The target was a VapC family toxin of a type II toxin-antitoxin system from Rhodobacterales.

Target sequence: MTAFLDTNIVIALLSPEDHFHAWAVQSVTSHKADGPVIVSDIVYCEASVAMNSREEMDEAIARLGLERTGCSDEALFRAGKAFKKYRDENKGQKLGVLPDFIIGAIADTEGIPLLTTNAKDFTGYL

Starting minibinder: MVELEKLPPTLTADGRIRYIGRIRDVDTGQSLVILRAGMSEEEFRAYAERFMRRLEELIEANR

This is the structural model for those sequences.
Amino acid sequence: MTAFLDTNIVIALLSPEDHFHAWAVQSVTSHKADGPVIVSDIVYCEASVAMNSREEMDEAIARLGLERTGCSDEALFRAGKAFKKYRDENKGQKLGVLPDFIIGAIADTEGIPLLTTNAKDFTGYL
Amino acid sequence: MVELEKLPPTLTADGRIRYIGRIRDVDTGQSLVILRAGMSEEEFRAYAERFMRRLEELIEANR
């Protein structure tokens, strides 16, 4: 069974000092026996903030045995519409949550499990 | 030491059922949430239980 990771899990995997690091490693390792574990483009982007270079990021992804995939226009459009509804209902400019909507929309559109550290606000809008 | 909790499912905007589960290590309190739309409840349960059992085996092996 293929699964997508959210950004927080990837950050924990990349950071040996993170208190979730061992849990993240064990979780991904156990899942890889069942199928590929995938990092989407937006998760790569967010996780790269802590990396010194693209080469370091790509090496870490490869060492962890994670795969990459893009997202469809359908997933992107769904994410945009869900985010608009969320923003309109919450009277705010919470642009910082748009990546979460993209991550959730990719998983929902592909019908693939999303592995995340917590329940996400987007589930009420996607 | 690893438990699977079924959380209330949600609906996607296009009307599919999104199943939600939490796998938690009761000794540390650390957890992982799984979400999947478009899978049957039985398929989701089998997947989540398989994942939980494998995770528990790995944790016990690294004790």

All structures and binding effects described here were predicted by computation, and none was measured in the laboratory.

The first mutant, p.Leu32Lys/p.Leu35Tyr, ranked far below the starting design, with no reliable bound structure. Both positions lay in the binder's fourth strand, where Leu32 had packed against target Trp23 and Leu115, and Leu35 had rested on target Leu114 while pairing with its backbone. A charge in a hydrophobic patch or a bulky ring at the strand pairing could each have been responsible.

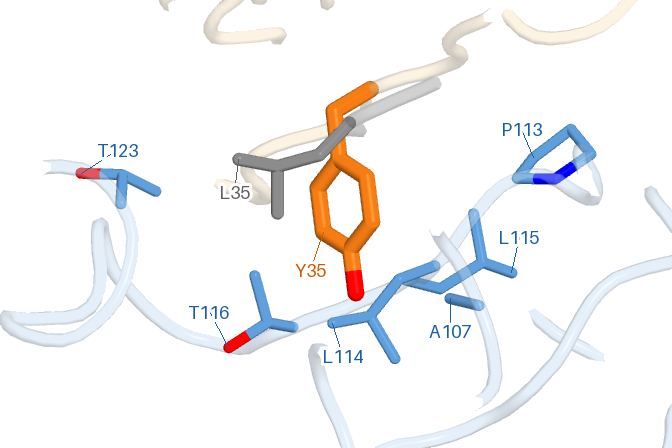
The p.Leu35Tyr mutation, overlaid on the parent's pose near target Leu114, Leu115 and Thr116, with the old side chain gray, the new one orange and target residues blue. These views use one predicted model apiece and draw its polar contacts as dashes; the text counts only contacts that most of the models share.

With p.Arg16Thr/p.Ala37Glu, predicted affinity fell sharply and the placement of the binder became uncertain. Binder Arg16, in the third strand, had hydrogen-bonded to the backbone of target Asp108, despite lying near the like-charged target Arg78. Binder Ala37 had only grazed target Asp108 and Gly111. Threonine was probably too short for that bond, and glutamate may have been repelled by the aspartate.

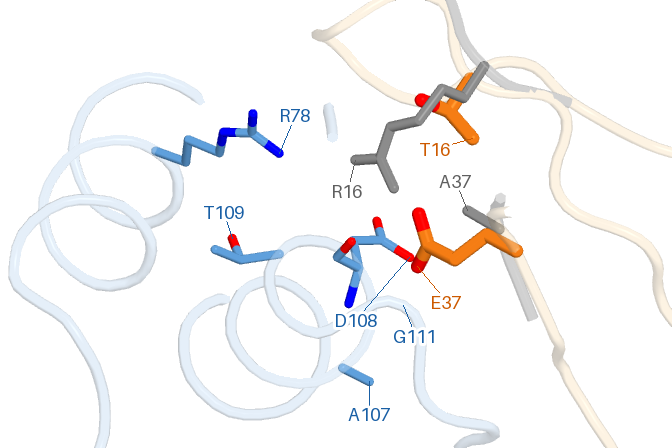
The p.Arg16Thr/p.Ala37Glu mutations, overlaid on the parent's pose near target Arg78, Asp108 and Gly111.

The predicted effect of p.Ile34Arg was strongly negative, and no convincing complex emerged. Binder Ile34 had packed on target Leu115 from the fourth strand, a nonpolar setting likely to suit a long, charged side chain poorly.

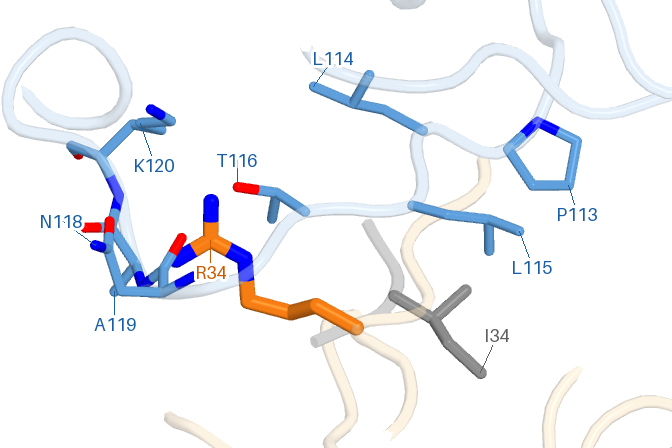
The p.Ile34Arg mutation, overlaid on the parent's pose near target Pro113, Leu114 and Leu115.

The p.Leu32Tyr mutant came out far behind in the prediction, without a dependable pose. Tyrosine is largely hydrophobic, but its rigid ring and hydroxyl presumably could not fit where the binder's leucine had met target Trp23 and Leu115. Size and shape seemed to matter here as well as polarity.

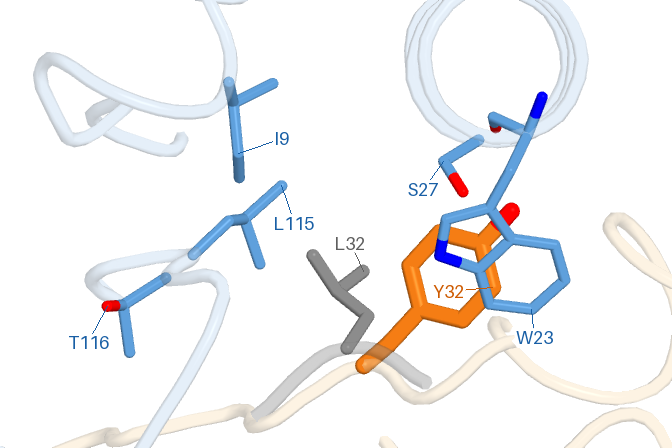
The p.Leu32Tyr mutation, overlaid on the parent's pose near target Ile9, Trp23 and Leu115.

For p.Gln30Glu/p.Tyr47Phe, the modelled interface deteriorated. In the binder's fourth strand, Glu30 still packed on target Phe20 and Trp23 but lacked the glutamine's hydrogen bond to the backbone of target His19. In the binder's helix, Phe47 kept the contacts with target Met1, His31 and Pro113 but had no hydroxyl to bond with the histidine. Either loss might have mattered, and new backbone hydrogen bonds elsewhere did not compensate.

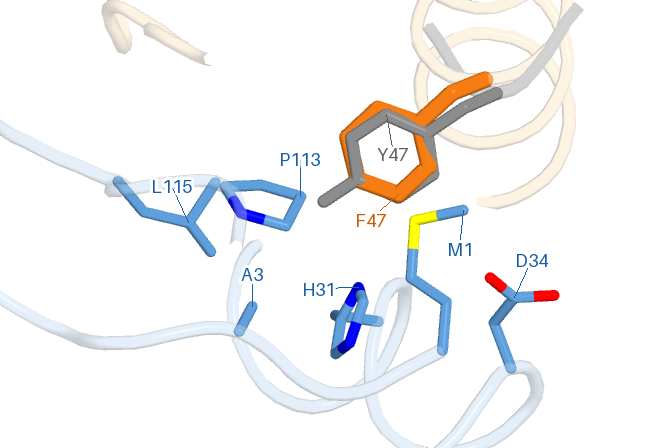
The p.Tyr47Phe mutation beside target Met1, His31 and Pro113.

Predicted affinity was essentially unchanged by p.Phe51Leu/p.Leu55Ile, both in the binder's helix, and the parent was retained. Leu51 still touched target Ser30 and His31 but no longer reached Ser27 or Leu115. Ile55 stayed on target Trp23, traded packing on Gln26 and Ser30 for Ser27, and formed a backbone hydrogen bond with Ser30. Binder Leu32 and Leu35 also gained packing, so this face apparently tolerated some reshuffling of hydrophobic side chains.

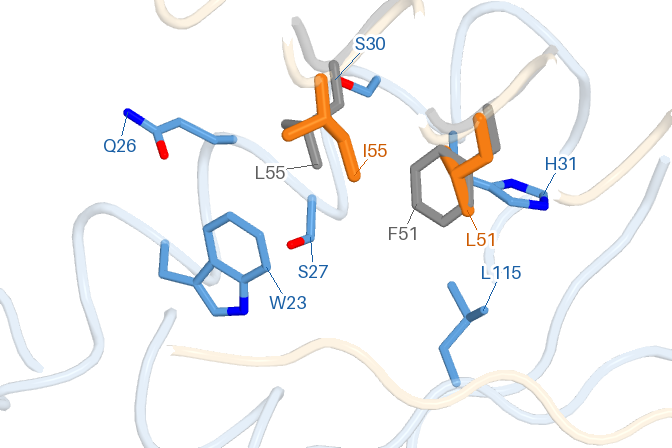
The p.Phe51Leu/p.Leu55Ile mutations beside target Trp23, Ser27, Ser30, His31 and Leu115.

The p.Asp25Ile mutant ranked much lower and could not be placed with confidence. Binder Asp25, in the third strand, had lain against target Trp23. That contact alone did not explain the result, though a branched hydrophobe may have disturbed local structure that preferred a small polar residue.

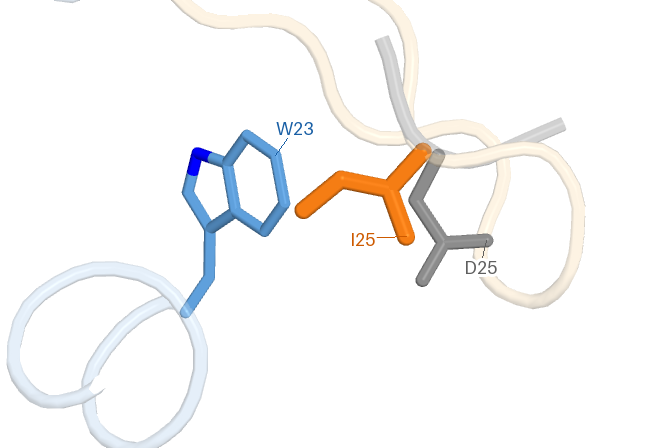
The p.Asp25Ile mutation, overlaid on the parent's pose beside target Trp23.

With p.Gln30Gly, the predicted effect was again strongly negative, leaving the binding mode unresolved. Glycine removed the binder side chain that had covered target Phe20 and Trp23 and bonded to His19. Its flexibility may also have loosened the start of the fourth strand.

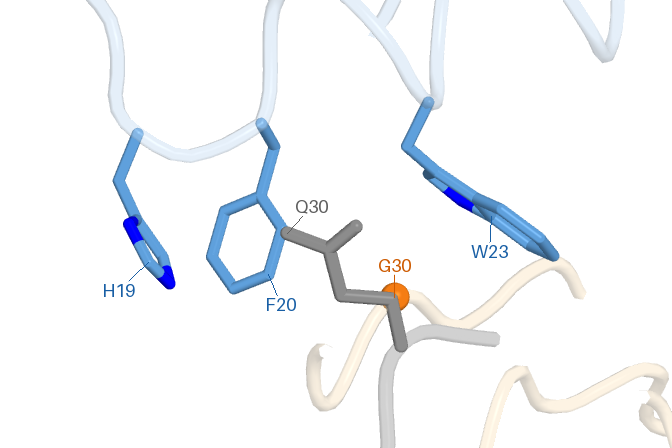
The p.Gln30Gly mutation near target His19, Phe20 and Trp23.

Predicted affinity fell steeply for p.Leu55Gly, which yielded no credible complex. Binder Leu55 had packed on target Trp23, Gln26 and Ser30. Whereas isoleucine had preserved nonpolar bulk there, glycine probably left a cavity and weakened the helix.

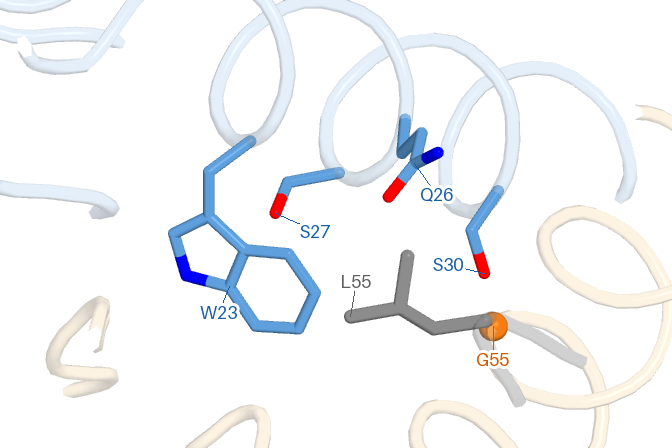
The p.Leu55Gly mutation near target Trp23, Gln26 and Ser30.

The p.Thr12Trp mutant finished far behind in the prediction, with no trustworthy pose. Binder Thr12, in the second strand, had made only glancing contact with target Asp108 and Leu126. There may simply have been no room for an indole ring.

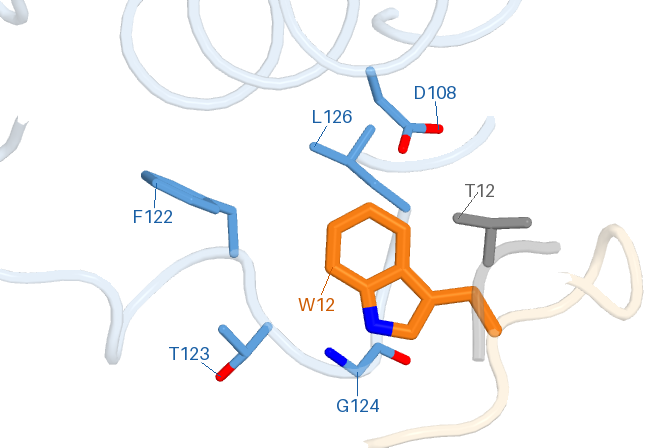
The p.Thr12Trp mutation near target Asp108, Thr123 and Leu126.

With p.Asp25Asn/p.Gln30Asp, the modelled interface improved greatly, and this mutant became the parent. Binder Asn25 and Asp30 both packed on target Trp23, while binder Arg18 gained a hydrogen bond to the backbone of target Leu126. Position 30 lost its contacts with target His19 and Phe20, so these were evidently dispensable. The contacts explained little of the gain; perhaps moving the negative charge settled the connection between the two strands. Neither mutation could be credited alone.

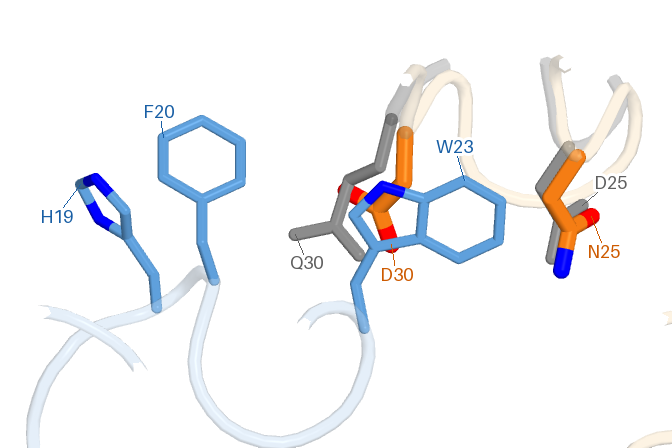
The p.Asp25Asn/p.Gln30Asp mutations beside target His19, Phe20 and Trp23.

Against this new parent, p.Ala13Pro ranked far lower. Binder Ala13, in a loop, had shared a backbone hydrogen bond with target Leu126, whereas proline merely packed against it. Proline has no amide hydrogen and restricts the backbone, which plausibly cost that bond. Binder Arg18 also lost its packing on target Thr123, and binder Met39 left target Met1.

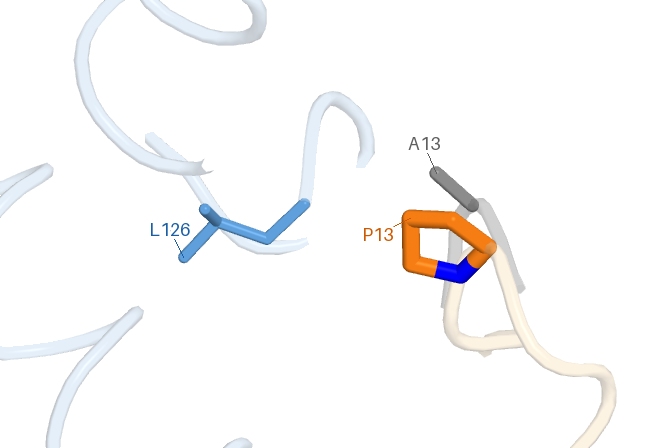
The p.Ala13Pro mutation beside target Leu126.

The p.Arg22Val mutation had a large negative predicted effect. Neither side chain at this third-strand position made a lasting contact with the target, and the binder's helix actually gained contacts with target Ser30. The interface offered no explanation, leaving an effect on the binder's own fold or charge as a possibility.

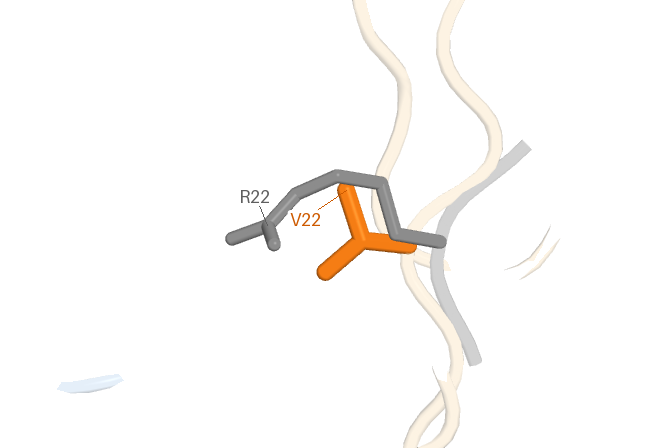
The p.Arg22Val mutation, with no target residue close enough to be drawn.

Predicted affinity rose markedly with p.Arg36Leu, which was carried forward as the parent. In the fourth strand, binder Arg36 had touched target Met1, Gly111, Ile112 and Pro113 and hydrogen-bonded to the Gly111 backbone. Leucine kept only the packing on Ile112 and Pro113, while neighbouring binder Leu35 gained contact with target Thr116. A compact hydrophobe probably suited this nonpolar patch better than a flexible, charged residue, even at the price of a hydrogen bond.

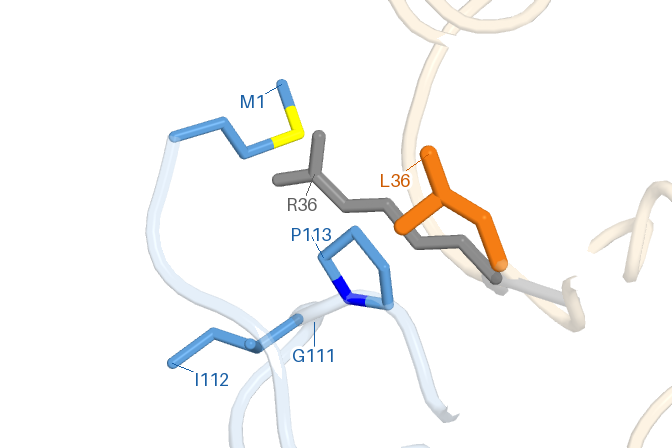
The p.Arg36Leu mutation beside target Met1, Gly111, Ile112 and Pro113.

The p.Ser31Trp mutant came out behind that parent in the prediction. The backbone hydrogen bond from this fourth-strand position to target Trp23 survived, and the new ring packed on target Thr117. However, binder Leu32 lost target Ile9 and Leu115, both of which it touched in the parent. The added bulk may have shifted the strand, exchanging central packing for a peripheral contact.

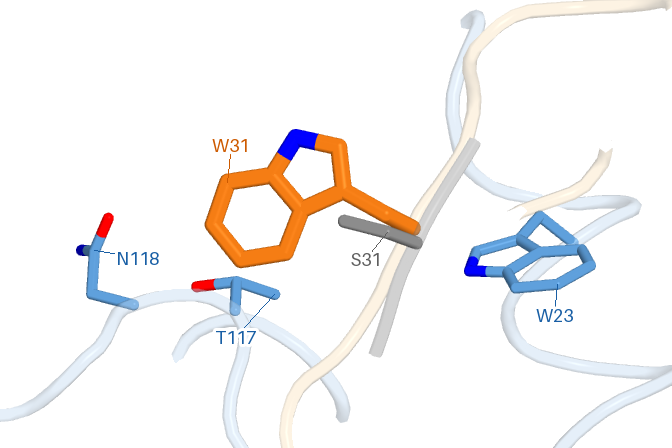
The p.Ser31Trp mutation beside target Trp23, Thr117 and Asn118.

On introducing p.Tyr47Leu, the modelled interface deteriorated severely. Binder Leu47 still met target Met1 and Pro113 but neither packed on His31 nor hydrogen-bonded to it, and binder Phe51 lost target Leu115. Together with the earlier phenylalanine mutant, this suggested that the ring and hydroxyl both helped seat the helix.

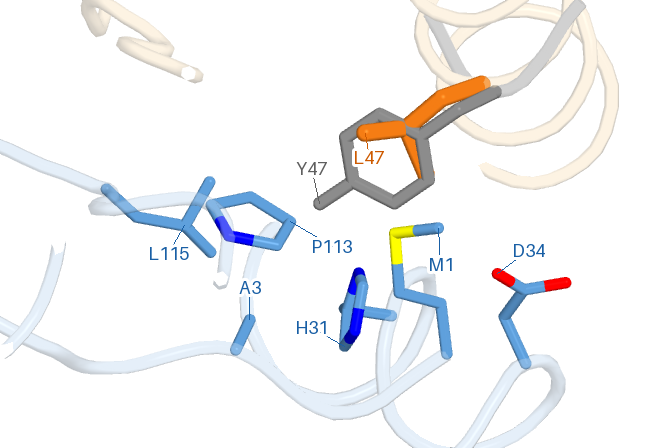
The p.Tyr47Leu mutation beside target Met1, His31 and Pro113.

The p.Ser31Gly/p.Arg54Val mutant ranked lower than the parent. Binder Gly31 kept the backbone bond to target Trp23. In the helix, Val54 packed on target Ser30 and Ala33 but gave up the arginine's salt bridge with Asp34. That lost charge pair was a plausible cause, although glycine may also have loosened the strand, where binder Leu35 lost target Thr116.

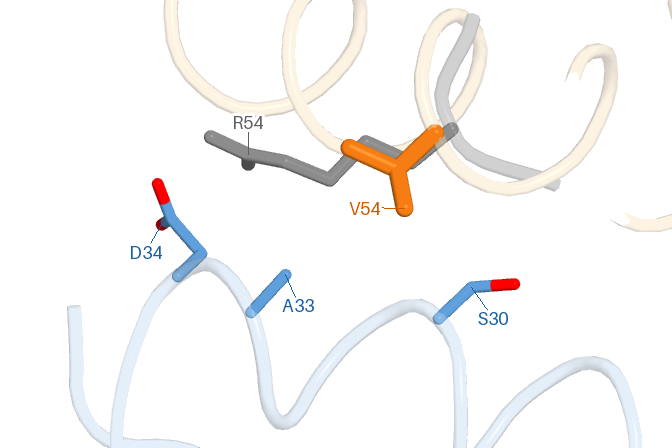
The p.Arg54Val mutation beside target Ser30, Ala33 and Asp34.

For p.Ile34Thr, predicted affinity fell a long way. Threonine only brushed target Pro113, Leu114 and Leu115, where the binder's isoleucine had packed on Leu115, and binder Leu32 lost target Ile9 and Leu115. Threonine is branched like isoleucine but smaller and more polar, so, as with arginine, the likely problem was the loss of a well-fitting hydrophobe.

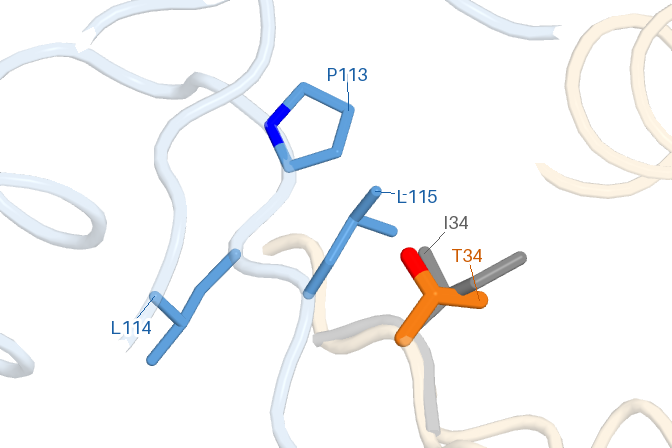
The p.Ile34Thr mutation beside target Pro113, Leu114 and Leu115.

The best design overall carried p.Asp25Asn/p.Gln30Asp/p.Arg36Leu. It ranked far higher than the starting minibinder, and its interface was predicted with confidence.

Final sequence: MVELEKLPPTLTADGRIRYIGRIRNVDTGDSLVILLAGMSEEEFRAYAERFMRRLEELIEANR

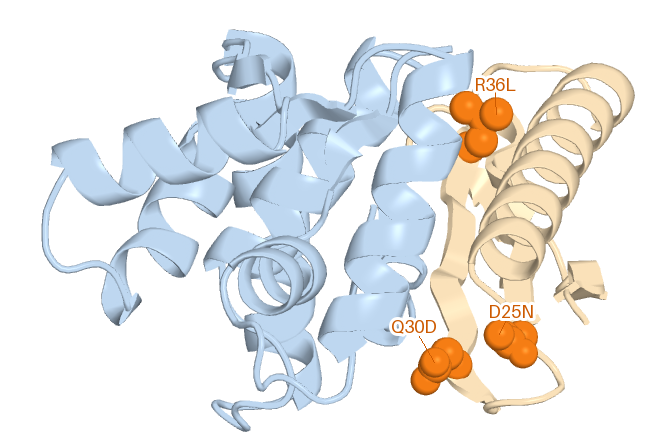
The final complex, with the target pale blue, the binder pale orange and the side chains that differ from the start shown as orange spheres.

For this target, the predictions favored a binder strand paired through the backbones of Val33 and Leu35 with target Thr116 and Leu114, and lined with aliphatic side chains. Binder Leu32 served target Ile9, Trp23 and Leu115, Ile34 covered target Leu115, and Leu36 suited target Ile112 and Pro113. Beside target Trp23, the small polar pair of binder Asn25 and Asp30 was preferred. On the binder's helix, the models favored Tyr47 against target His31, hydrophobic bulk at positions 51 and 55, and arginines at 50 and 54 facing target Asp34. The best design also retained salt bridges from binder Asp14 to target Arg78 and from binder Arg18 to target Asp108.

The predictions disfavored charged, polar or oversized replacements at binder positions 32 and 34, tryptophan at 12 or 31, proline at 13, isoleucine at 25, glycine at 30 or 55, and valine in place of Arg22, even though that residue made no steady contact with the target.